# Covering a Strand Surface on a Pilus Chaperone

The surface covered here is a run of β-strands with loops at its edge. Its middle is greasy and aromatic, with tyrosines, leucine, isoleucine and valine. Lysines and an arginine add positive charge around it, glutamates add some negative charge, and the loops bring prolines and a methionine. It belongs to a fimbria/pilus periplasmic chaperone from Raoultella planticola, a member of a family that escorts pilus subunits through the periplasm. The sequence shown may be one domain of it.

Target sequence: MSQIRISSKINSLFFTLILCLFFGKLAHADIAIDPIHIELGGAESKTQVKLYNNSNDEYVYRSGIIRRQVNGKFDKESKLYLIYPPIGLLKSNSNVELGVVKMKGSIHRVNEKIYLYIQLIPKREEALSEDLVINLTTTILVEIKRKE

The binder is a helical miniprotein of 94 residues.

Starting binder sequence: LNLKSKNPEMNEELAKKIEKGFEENGIKDEKAKKKIVEKFNELIELEVKYKDGKVKFDKFLDEKADILDDIEDLGLDYDIAFEVYEVIHIYIHQ

Backbone model:
Amino acid sequence: MSQIRISSKINSLFFTLILCLFFGKLAHADIAIDPIHIELGGAESKTQVKLYNNSNDEYVYRSGIIRRQVNGKFDKESKLYLIYPPIGLLKSNSNVELGVVKMKGSIHRVNEKIYLYIQLIPKREEALSEDLVINLTTTILVEIKRKE
Amino acid sequence: LNLKSKNPEMNEELAKKIEKGFEENGIKDEKAKKKIVEKFNELIELEVKYKDGKVKFDKFLDEKADILDDIEDLGLDYDIAFEVYEVIHIYIHQ
């Protein structure tokens, strides 16, 4: 009795682990960014992020920096950080690297929320009508946290 | 404006954006204008060097940030300088 129950539990756990690994692969996103968090400051003034396109679609990407103030308003691009490249092509089933640099003499205050934004604009290859163009855009925001 | 790209179309578009920026930021001092144009010429040269593989990415980022800081210190708003930099990037990497 106990020997059979122990063997059954071990087999069930092993099947569960295999199933979790299988489903983990299915949770793959079409567009991904790595890393998903950024910390800059002190000796770490630069970093790189990768933007992945795991789809068959092509995109134009536009990148920049945006600030959310304590009062909730968004400013235009912040001078705290530089992102490069500012624009480019994200080919199907490809990736690109983006550089993020803390600007010298800039002060990232504790209450400031600073984001890297990446706007993805589908590249139109079959515009069937000049009267109807649908442009579905996606924006990815990655917080840039100040490092103490 | 004495812009030093070899592409006259690029130089014309850059000049229009830079002159608009001078007007919007109230920059009237001709010495400051000349210094700002010199800094944009440095950006153009840096972008070409990077495209040609003559400077590594880490150094390229540091130098670009320094030049953009210098432009802001000379009085041109960062948002405007960034728009001009976008045009430089597009033309050189087309």
């Amino acid at each position: 009795m106990s020997q059979i129950r122990i063997s059954s539990k071990i087999n069930s756990l092993f099947f569960t682990l295999i199933l979790c690994l299988f489903f983990g692969k299915l949770a793959h996103a079409d567009i991904a960014i790595d890393p998903i968090h950024i910390e800059l400051g002190g000796a770490e003034s630069k970093t790189q992020v990768k933007l992945y396109n795991n789809s068959n679609d092509e995109y134009v990407y536009r990148s920049g920096i945006i600030r959310r103030q304590v009062n909730g308003k968004f400013d235009k691009e912040s001078k705290l950080y530089l992102i490069y490249p500012p624009i480019g092509l994200l080919k199907s089933n490809s990736n690109v690297e983006l550089g993020v640099v803390k600007m010298k003499g800039s002060i990232h205050r504790v209450n400031e929320k600073i984001y890297l934004y990446i706007q993805l604009i589908p590249k139109r290859e079959e515009a069937l009508s000049e009267d109807l163009v649908i442009n579905l855009t996606t924006t990815i925001l990655v917080e840039i946290k100040r490092k103490e | 404006l004495n812009l030093k790209s070899k592409n006259p179309e690029m130089n014309e578009e850059l000049a229009k954006k830079i002159e608009k920026g001078f007007e919007e930021n109230g920059i009237k001092d001709e010495k400051a204008k000349k210094k700002i144009v010199e800094k944009f010429n440095e950006l153009i040269e840096l972008e070409v060097k990077y495209k040609d593989g003559k400077v590594k990415f880490d150094k390229f980022l540091d130098e670009k940030a320094d030049i953009l800081d210098d432009i802001e210190d000379l009085g041109l708003d960062y948002d405007i300088a960034f728009e001009v930099y976008e045009v430089i990037h597009i033309y050189i990497h087309q």

Every structure, contact and outcome below was computed by a structure prediction model; no assay has tested any of it.

In the starting model, binder helices 2, 3 and 4 face the target. Several binder residues, among them Glu47, Tyr50, Phe57 and Phe60, gather around target Tyr84. Binder Asp58 and Asp62 sit by target Lys46, and binder Glu86 pairs with target Arg62. This design was the first reference.

## p.Asp79Glu with p.His93Tyr

Both swaps were on helix 4. Together they were disfavored by the calculation, and the reference stayed as it was. Binder Asp79 had sat near target Glu77, a like charge, and binder His93 had hydrogen-bonded to target Tyr84. The model could not place either new side chain reliably. Both replacements are larger than the originals, so crowding is a possible cause, but the pair cannot be separated.

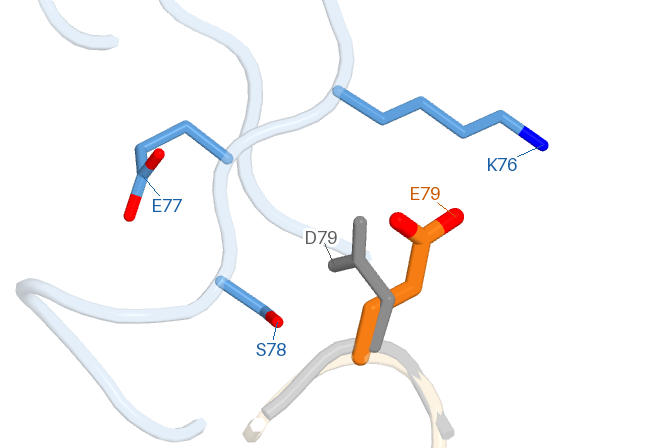
Binder p.Asp79Glu near target Lys76, Glu77 and Ser78, with the old side chain gray, the new one orange and the target's residues blue. The close-ups each come from a single predicted structure, whose polar contacts are dashed; the text counts only contacts that most of the models share.

## p.Tyr50Val

This step changed one residue on helix 2. Predicted affinity fell, and the reference was kept. Binder Tyr50 had lain against target Tyr84, whereas Val50 had no dependable modelled position. Valine is smaller and lacks an aromatic ring, so it probably covers the target tyrosine less well.

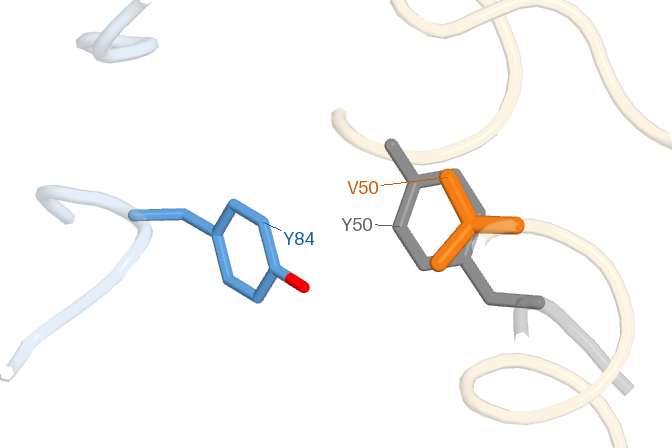
Binder p.Tyr50Val beside target Tyr84.

## p.Phe60Tyr with p.Ile90Tyr

One swap fell on helix 3, the other on helix 4. The double variant was much less likely to bind, by the model, and was dropped. In the reference, binder Phe60 packed against target Tyr84 and binder Ile90 against target Ile87. Neither new tyrosine could be placed with confidence. Each swap puts a hydroxyl where a purely nonpolar side chain had been, which may be costly here, though the result does not say at which position.

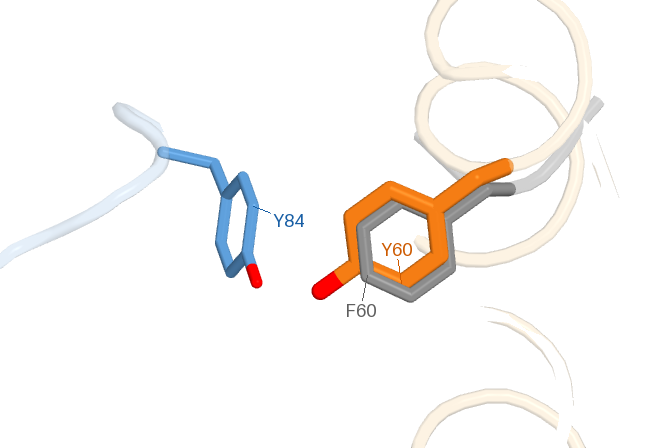
Binder p.Phe60Tyr beside target Tyr84.

## p.Tyr85Arg

This single swap was on helix 4. It far outperformed the reference in silico and became the new reference. Tyr85 had packed on target Tyr84 and Pro86. Arg85 kept the Pro86 contact, and its side chain hydrogen-bonded to the backbone of target Ile83.

Elsewhere, binder Phe57 reached target Glu97, and binder Phe82 reached target Lys79 and Met103. In exchange, the model lost the Glu47 hydrogen bond to target Tyr84, the salt bridge from Glu72 to target Lys79, and the packing of Ile90 on target Ile87. A likely reason for the gain is that arginine, long and polar, can satisfy a backbone group that the tyrosine left unused.

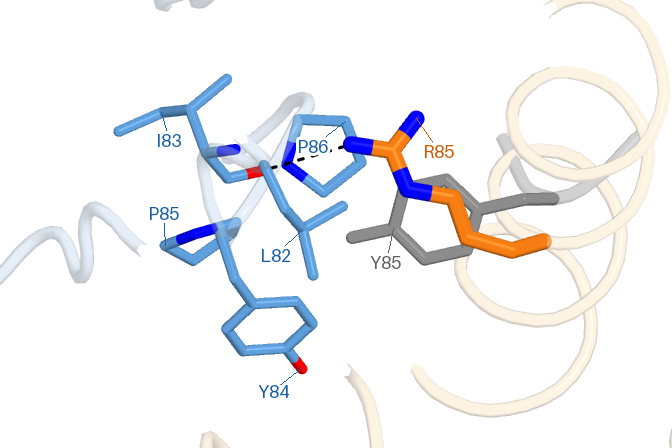
Binder p.Tyr85Arg among target Leu82, Ile83, Tyr84, Pro85 and Pro86.

## p.Asp58Ser with p.His89Phe

These swaps, on helices 3 and 4, were made together. Predicted affinity rose plainly, and both were carried forward beside Arg85. Asp58 had held target Lys46 through a salt bridge and a hydrogen bond from its own backbone. Ser58 kept the backbone bond and replaced the salt bridge with a side-chain hydrogen bond.

His89 had hydrogen-bonded to target Tyr84 and to the backbone of target Ile87. Phe89 gave up both bonds and packed on target Tyr84, Pro85, Pro86 and Ile87. Binder Glu47 and His93 also regained hydrogen bonds to target Tyr84, while Arg85 lost its packing on Pro86. Phenylalanine probably suits this mostly nonpolar patch, but the share due to each swap is unknown.

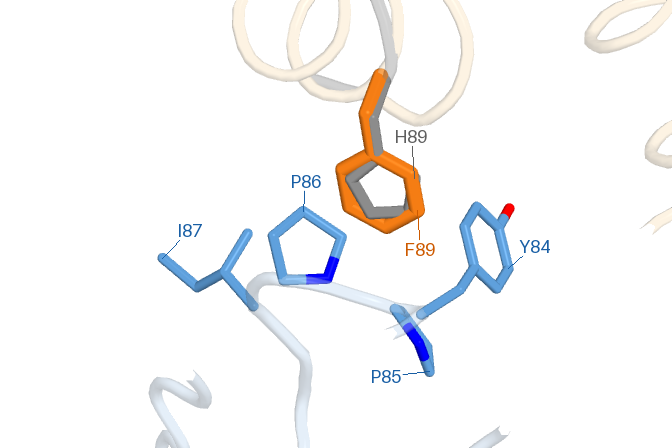
Binder p.His89Phe among target Tyr84, Pro85, Pro86 and Ile87.

## p.Ala65Val with p.Arg85Tyr

Here a helix 3 alanine was enlarged, and position 85 went back to its original tyrosine. The calculation strongly disfavored the pair, so the reference kept Ala65 and Arg85. Val65 held the contacts of Ala65 with target Val101 and Met103 and added target Leu82. Tyr85 packed on target Tyr84 and Pro86 but lost the hydrogen bond to the Ile83 backbone.

Binder Glu72 regained its salt bridge to target Lys79, while Phe57 lost target Glu97 and Tyr78 lost target Gly105. Since the opposite swap at 85 had helped greatly on its own, losing Arg85 probably explains much of the drop; the part played by Val65 stays open.

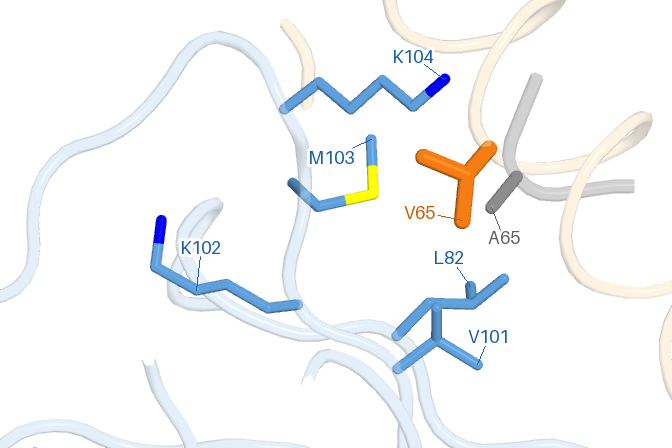
Binder p.Ala65Val among target Leu82, Val101, Lys102, Met103 and Lys104.

## p.Leu61Met with p.Tyr78Thr

The first swap was on helix 3, the second on helix 4. Together they underperformed the reference in silico, and neither was kept. Leu61 had packed on target Lys46, Tyr84, Gly99 and Val101; Met61 kept Tyr84 and Val101, gained Leu82 and lost the other two. Tyr78 had packed on target Lys79, Met103 and Gly105 and hydrogen-bonded to the Gly105 backbone, but Thr78 touched only Lys79.

Binder Phe57 also lost target Tyr84, Glu97 and Leu98, while Arg85 gained Leu82. Threonine is probably too small to replace tyrosine's reach, though the methionine may have contributed.

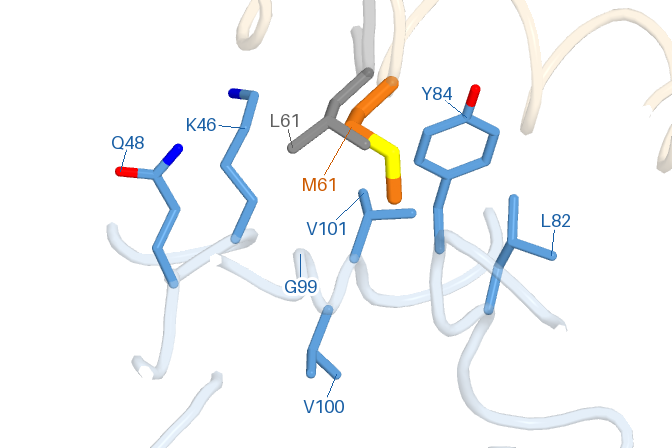
Binder p.Leu61Met among target Lys46, Gln48, Leu82, Tyr84, Gly99, Val100 and Val101.

## p.Lys4Arg with p.Asn7Asp

Both residues lie in a loop near the start of the binder. Predicted affinity was essentially unchanged, and the reference stayed in place. Neither the old nor the new side chains had a lasting contact with the target, which probably explains the flat result.

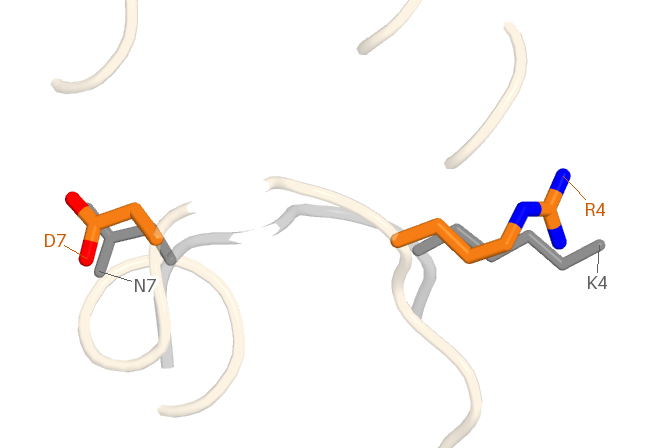
Binder p.Lys4Arg and p.Asn7Asp, with no target residue close enough to be drawn.

## p.Glu47Met with p.Glu86Ile

This step replaced two glutamates, on helices 2 and 4, with nonpolar residues. Predicted affinity decreased sharply, and both glutamates stayed. Glu47 had hydrogen-bonded to and packed on target Tyr84; Glu86 had formed a salt bridge with target Arg62 and packed on Pro86. The new side chains had no trustworthy placement. Neither can carry a charge or form those polar bonds, a plausible reason for the loss, but the two sites were not tested apart.

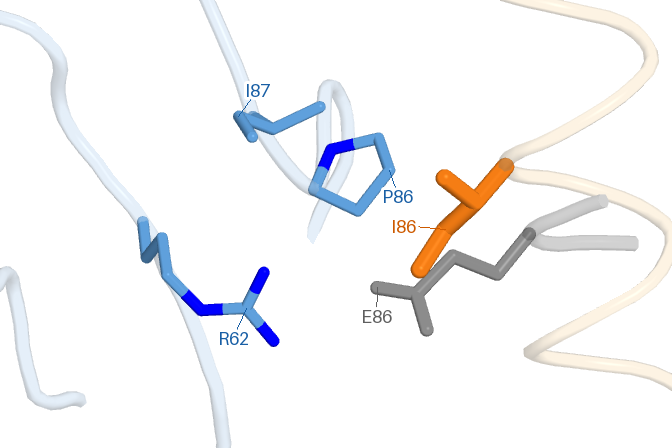
Binder p.Glu86Ile near target Arg62, Pro86 and Ile87.

## p.Phe60Glu with p.Leu68Val

Both swaps were on helix 3. The variant was far less likely to bind, by the model, and was set aside. Phe60 had packed on target Tyr84, but Glu60 found no stable partner. Val68 still packed on target Leu82, as Leu68 had.

The whole pose moved. Binder Tyr50 and Phe57 let go of target Tyr84, and Ser58 lost its hydrogen bond to Lys46. New contacts from Asp69 to Met103, Phe82 to Pro86 and Ile90 to Ile87 did not make up for this in the prediction. A charged side chain is probably a poor substitute for phenylalanine against the tyrosine, though Val68 cannot be cleared.

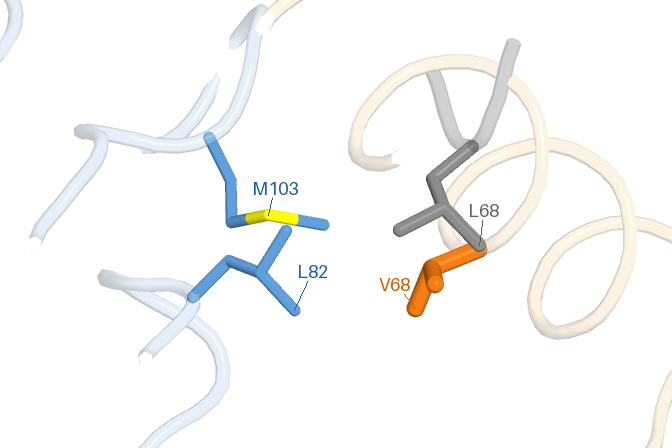
Binder p.Leu68Val near target Leu82 and Met103.

## p.Glu47Val with p.Leu61Met

Position 47 on helix 2 and position 61 on helix 3 changed together. The model ranked the result far below the reference, which was retained. Glu47 had bonded to and packed on target Tyr84, and Leu61 had packed on target Lys46, Tyr84, Gly99 and Val101. No firm pose emerged for either replacement. Valine cannot form a side-chain hydrogen bond to Tyr84, which may account for part of the loss.

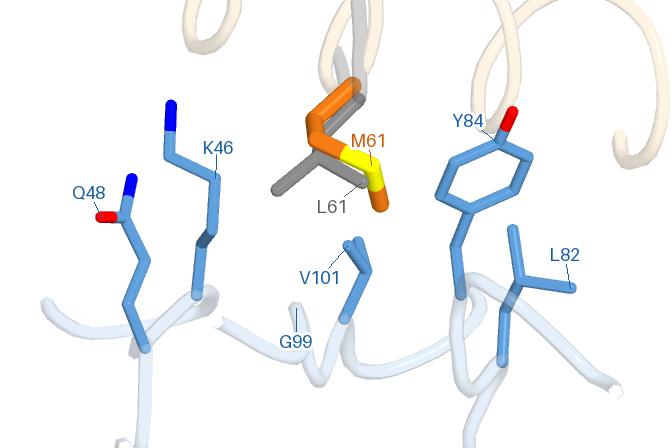
Binder p.Leu61Met, laid onto the earlier design's pose, among target Lys46, Gln48, Leu82, Tyr84, Gly99 and Val101.

## p.Glu47Tyr with p.Asp73Gln

The helix 2 glutamate was swapped again, this time with a helix 3 aspartate. Predicted affinity dropped heavily, and the reference did not change. Glu47 had its usual bond and packing with target Tyr84, while Asp73 had no steady target contact. Neither new residue was placed reliably. Tyrosine can hydrogen-bond, so bulk or the lost charge may be the problem at 47, but the contacts do not settle it.

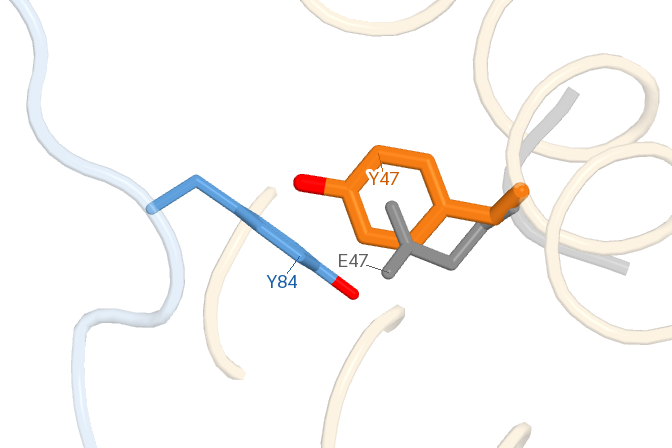
Binder p.Glu47Tyr beside target Tyr84.

## p.Phe57Asn with p.Tyr78Glu

Two aromatic residues, on helices 3 and 4, became polar ones. The calculation heavily disfavored the pair, and both aromatics were kept. Phe57 had covered target Gln48, Tyr84, Glu97, Leu98 and Gly99, and Tyr78 had packed on Lys79, Met103 and Gly105 while bonding to the Gly105 backbone. The modelled positions of the new side chains were unreliable. Losing two broad aromatic surfaces at once is a likely cause.

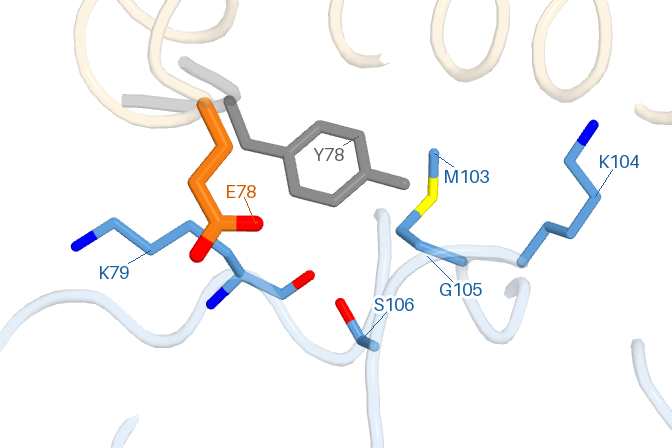
Binder p.Tyr78Glu, laid onto the earlier design's pose, among target Lys79, Met103, Lys104, Gly105 and Ser106.

## p.Glu47Gln with p.Tyr50Arg

Both swaps were on helix 2, facing target Tyr84. Predicted affinity declined, and the reference was unchanged. Gln47 kept the hydrogen bond to Tyr84 but lost the packing, and Arg50 only grazed the ring that Tyr50 had covered. The salt bridge from Glu86 to target Arg62 and the hydrogen bond from His93 to Tyr84 were also lost. Arginine probably cannot replace the aromatic packing at 50, though Gln47 may share the blame.

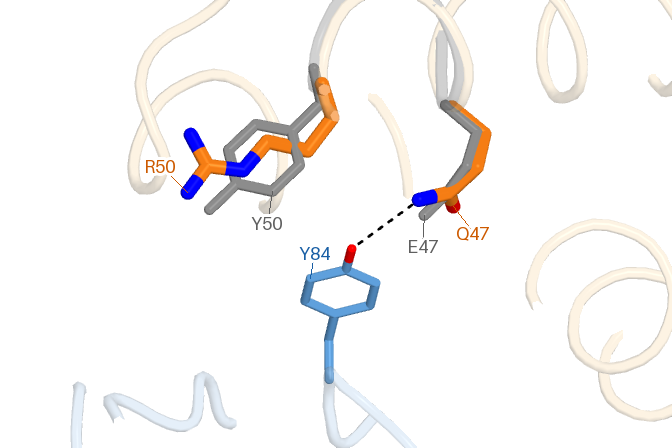
Binder p.Glu47Gln and p.Tyr50Arg beside target Tyr84.

## p.Glu83Asp

This swap shortened an acidic side chain on helix 4. It made no real difference to predicted affinity, and the reference was kept. Neither Glu83 nor Asp83 had a steady contact with the target, so there was probably little to gain or lose.

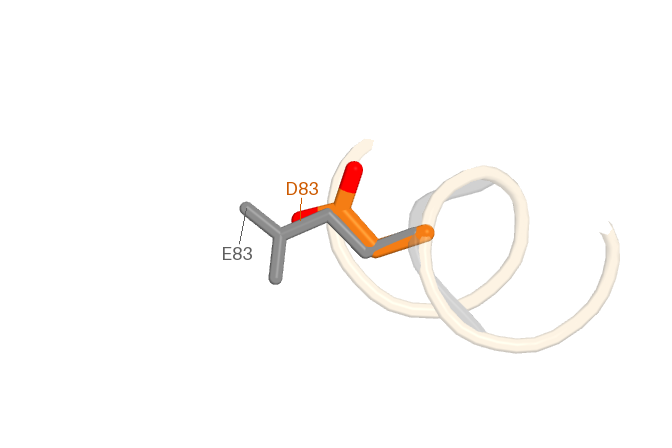
Binder p.Glu83Asp, with no target residue close enough to be drawn.

## p.Ala65Tyr

Here the helix 3 alanine was swapped alone. The variant was much less likely to bind, by the model, and Ala65 remained. Ala65 had packed on target Val101 and Met103; Tyr65 had no credible placement. The tyrosine is probably too large for the space between helix and target.

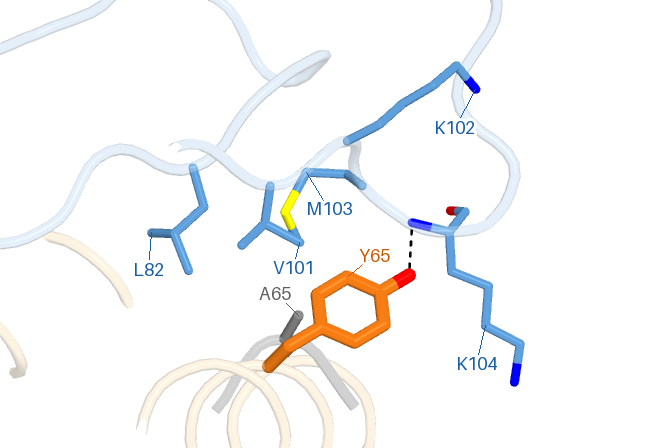
Binder p.Ala65Tyr among target Leu82, Val101, Lys102, Met103 and Lys104.

## p.Phe57Ser

Phe57 on helix 3 was changed by itself. The swap severely underperformed in silico, and the reference stood. Phe57 had packed on target Gln48, Tyr84, Glu97, Leu98 and Gly99, of which Ser57 kept only a faint touch on Gln48. Binder Leu61 lost target Lys46 and Val101, and Tyr78 lost its bond to the Gly105 backbone, while Arg85 gained Leu82. Serine is probably too small and polar to cover this surface.

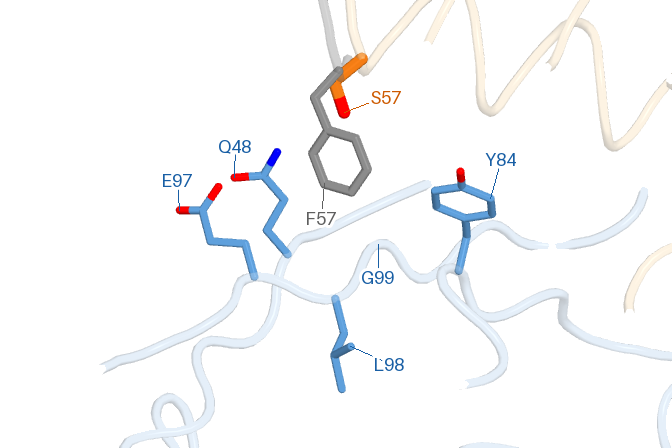
Binder p.Phe57Ser among target Gln48, Tyr84, Glu97, Leu98 and Gly99.

## The best design

The best design overall was the reference carrying p.Asp58Ser, p.Tyr85Arg and p.His89Phe. Its predicted affinity was far above that of the starting binder, and its modelled interface was confident.

Final binder sequence: LNLKSKNPEMNEELAKKIEKGFEENGIKDEKAKKKIVEKFNELIELEVKYKDGKVKFSKFLDEKADILDDIEDLGLDYDIAFEVREVIFIYIHQ

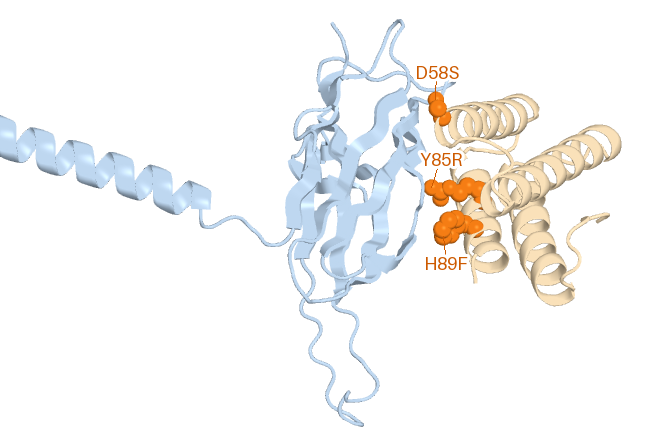
The whole final complex, with the target pale blue, the binder pale orange and the side chains that differ from the start as orange spheres.

## What this target wants from a binder

The predictions favor a binder that surrounds target Tyr84 with aromatic and nonpolar side chains. The clearest case is position 57, where phenylalanine spans Tyr84 and the neighboring strand, and serine alone was very costly. Position 50 favors tyrosine over valine. Position 60 appears to want phenylalanine, though both alternatives were tested alongside other swaps.

Polar groups pay where they have a definite partner. Arginine at 85, which reaches the Ile83 backbone, has the strongest support, since it helped greatly on its own. Glutamate at 47 looks valuable beside Tyr84, as four replacements all ranked lower, but each came with a second swap. Glutamate at 86, opposite target Arg62, rests on one paired test. Serine at 58 and phenylalanine at 89 were favored only as a pair.

Size matters near target Val101 and Met103: position 65 favors small alanine, and tyrosine there is best avoided. Tyrosine at 78 and leucine at 61 seem worth keeping, with less certainty because their swaps were always paired. Positions 4, 7 and 83, away from the target, tolerated conservative swaps and offered no predicted gain.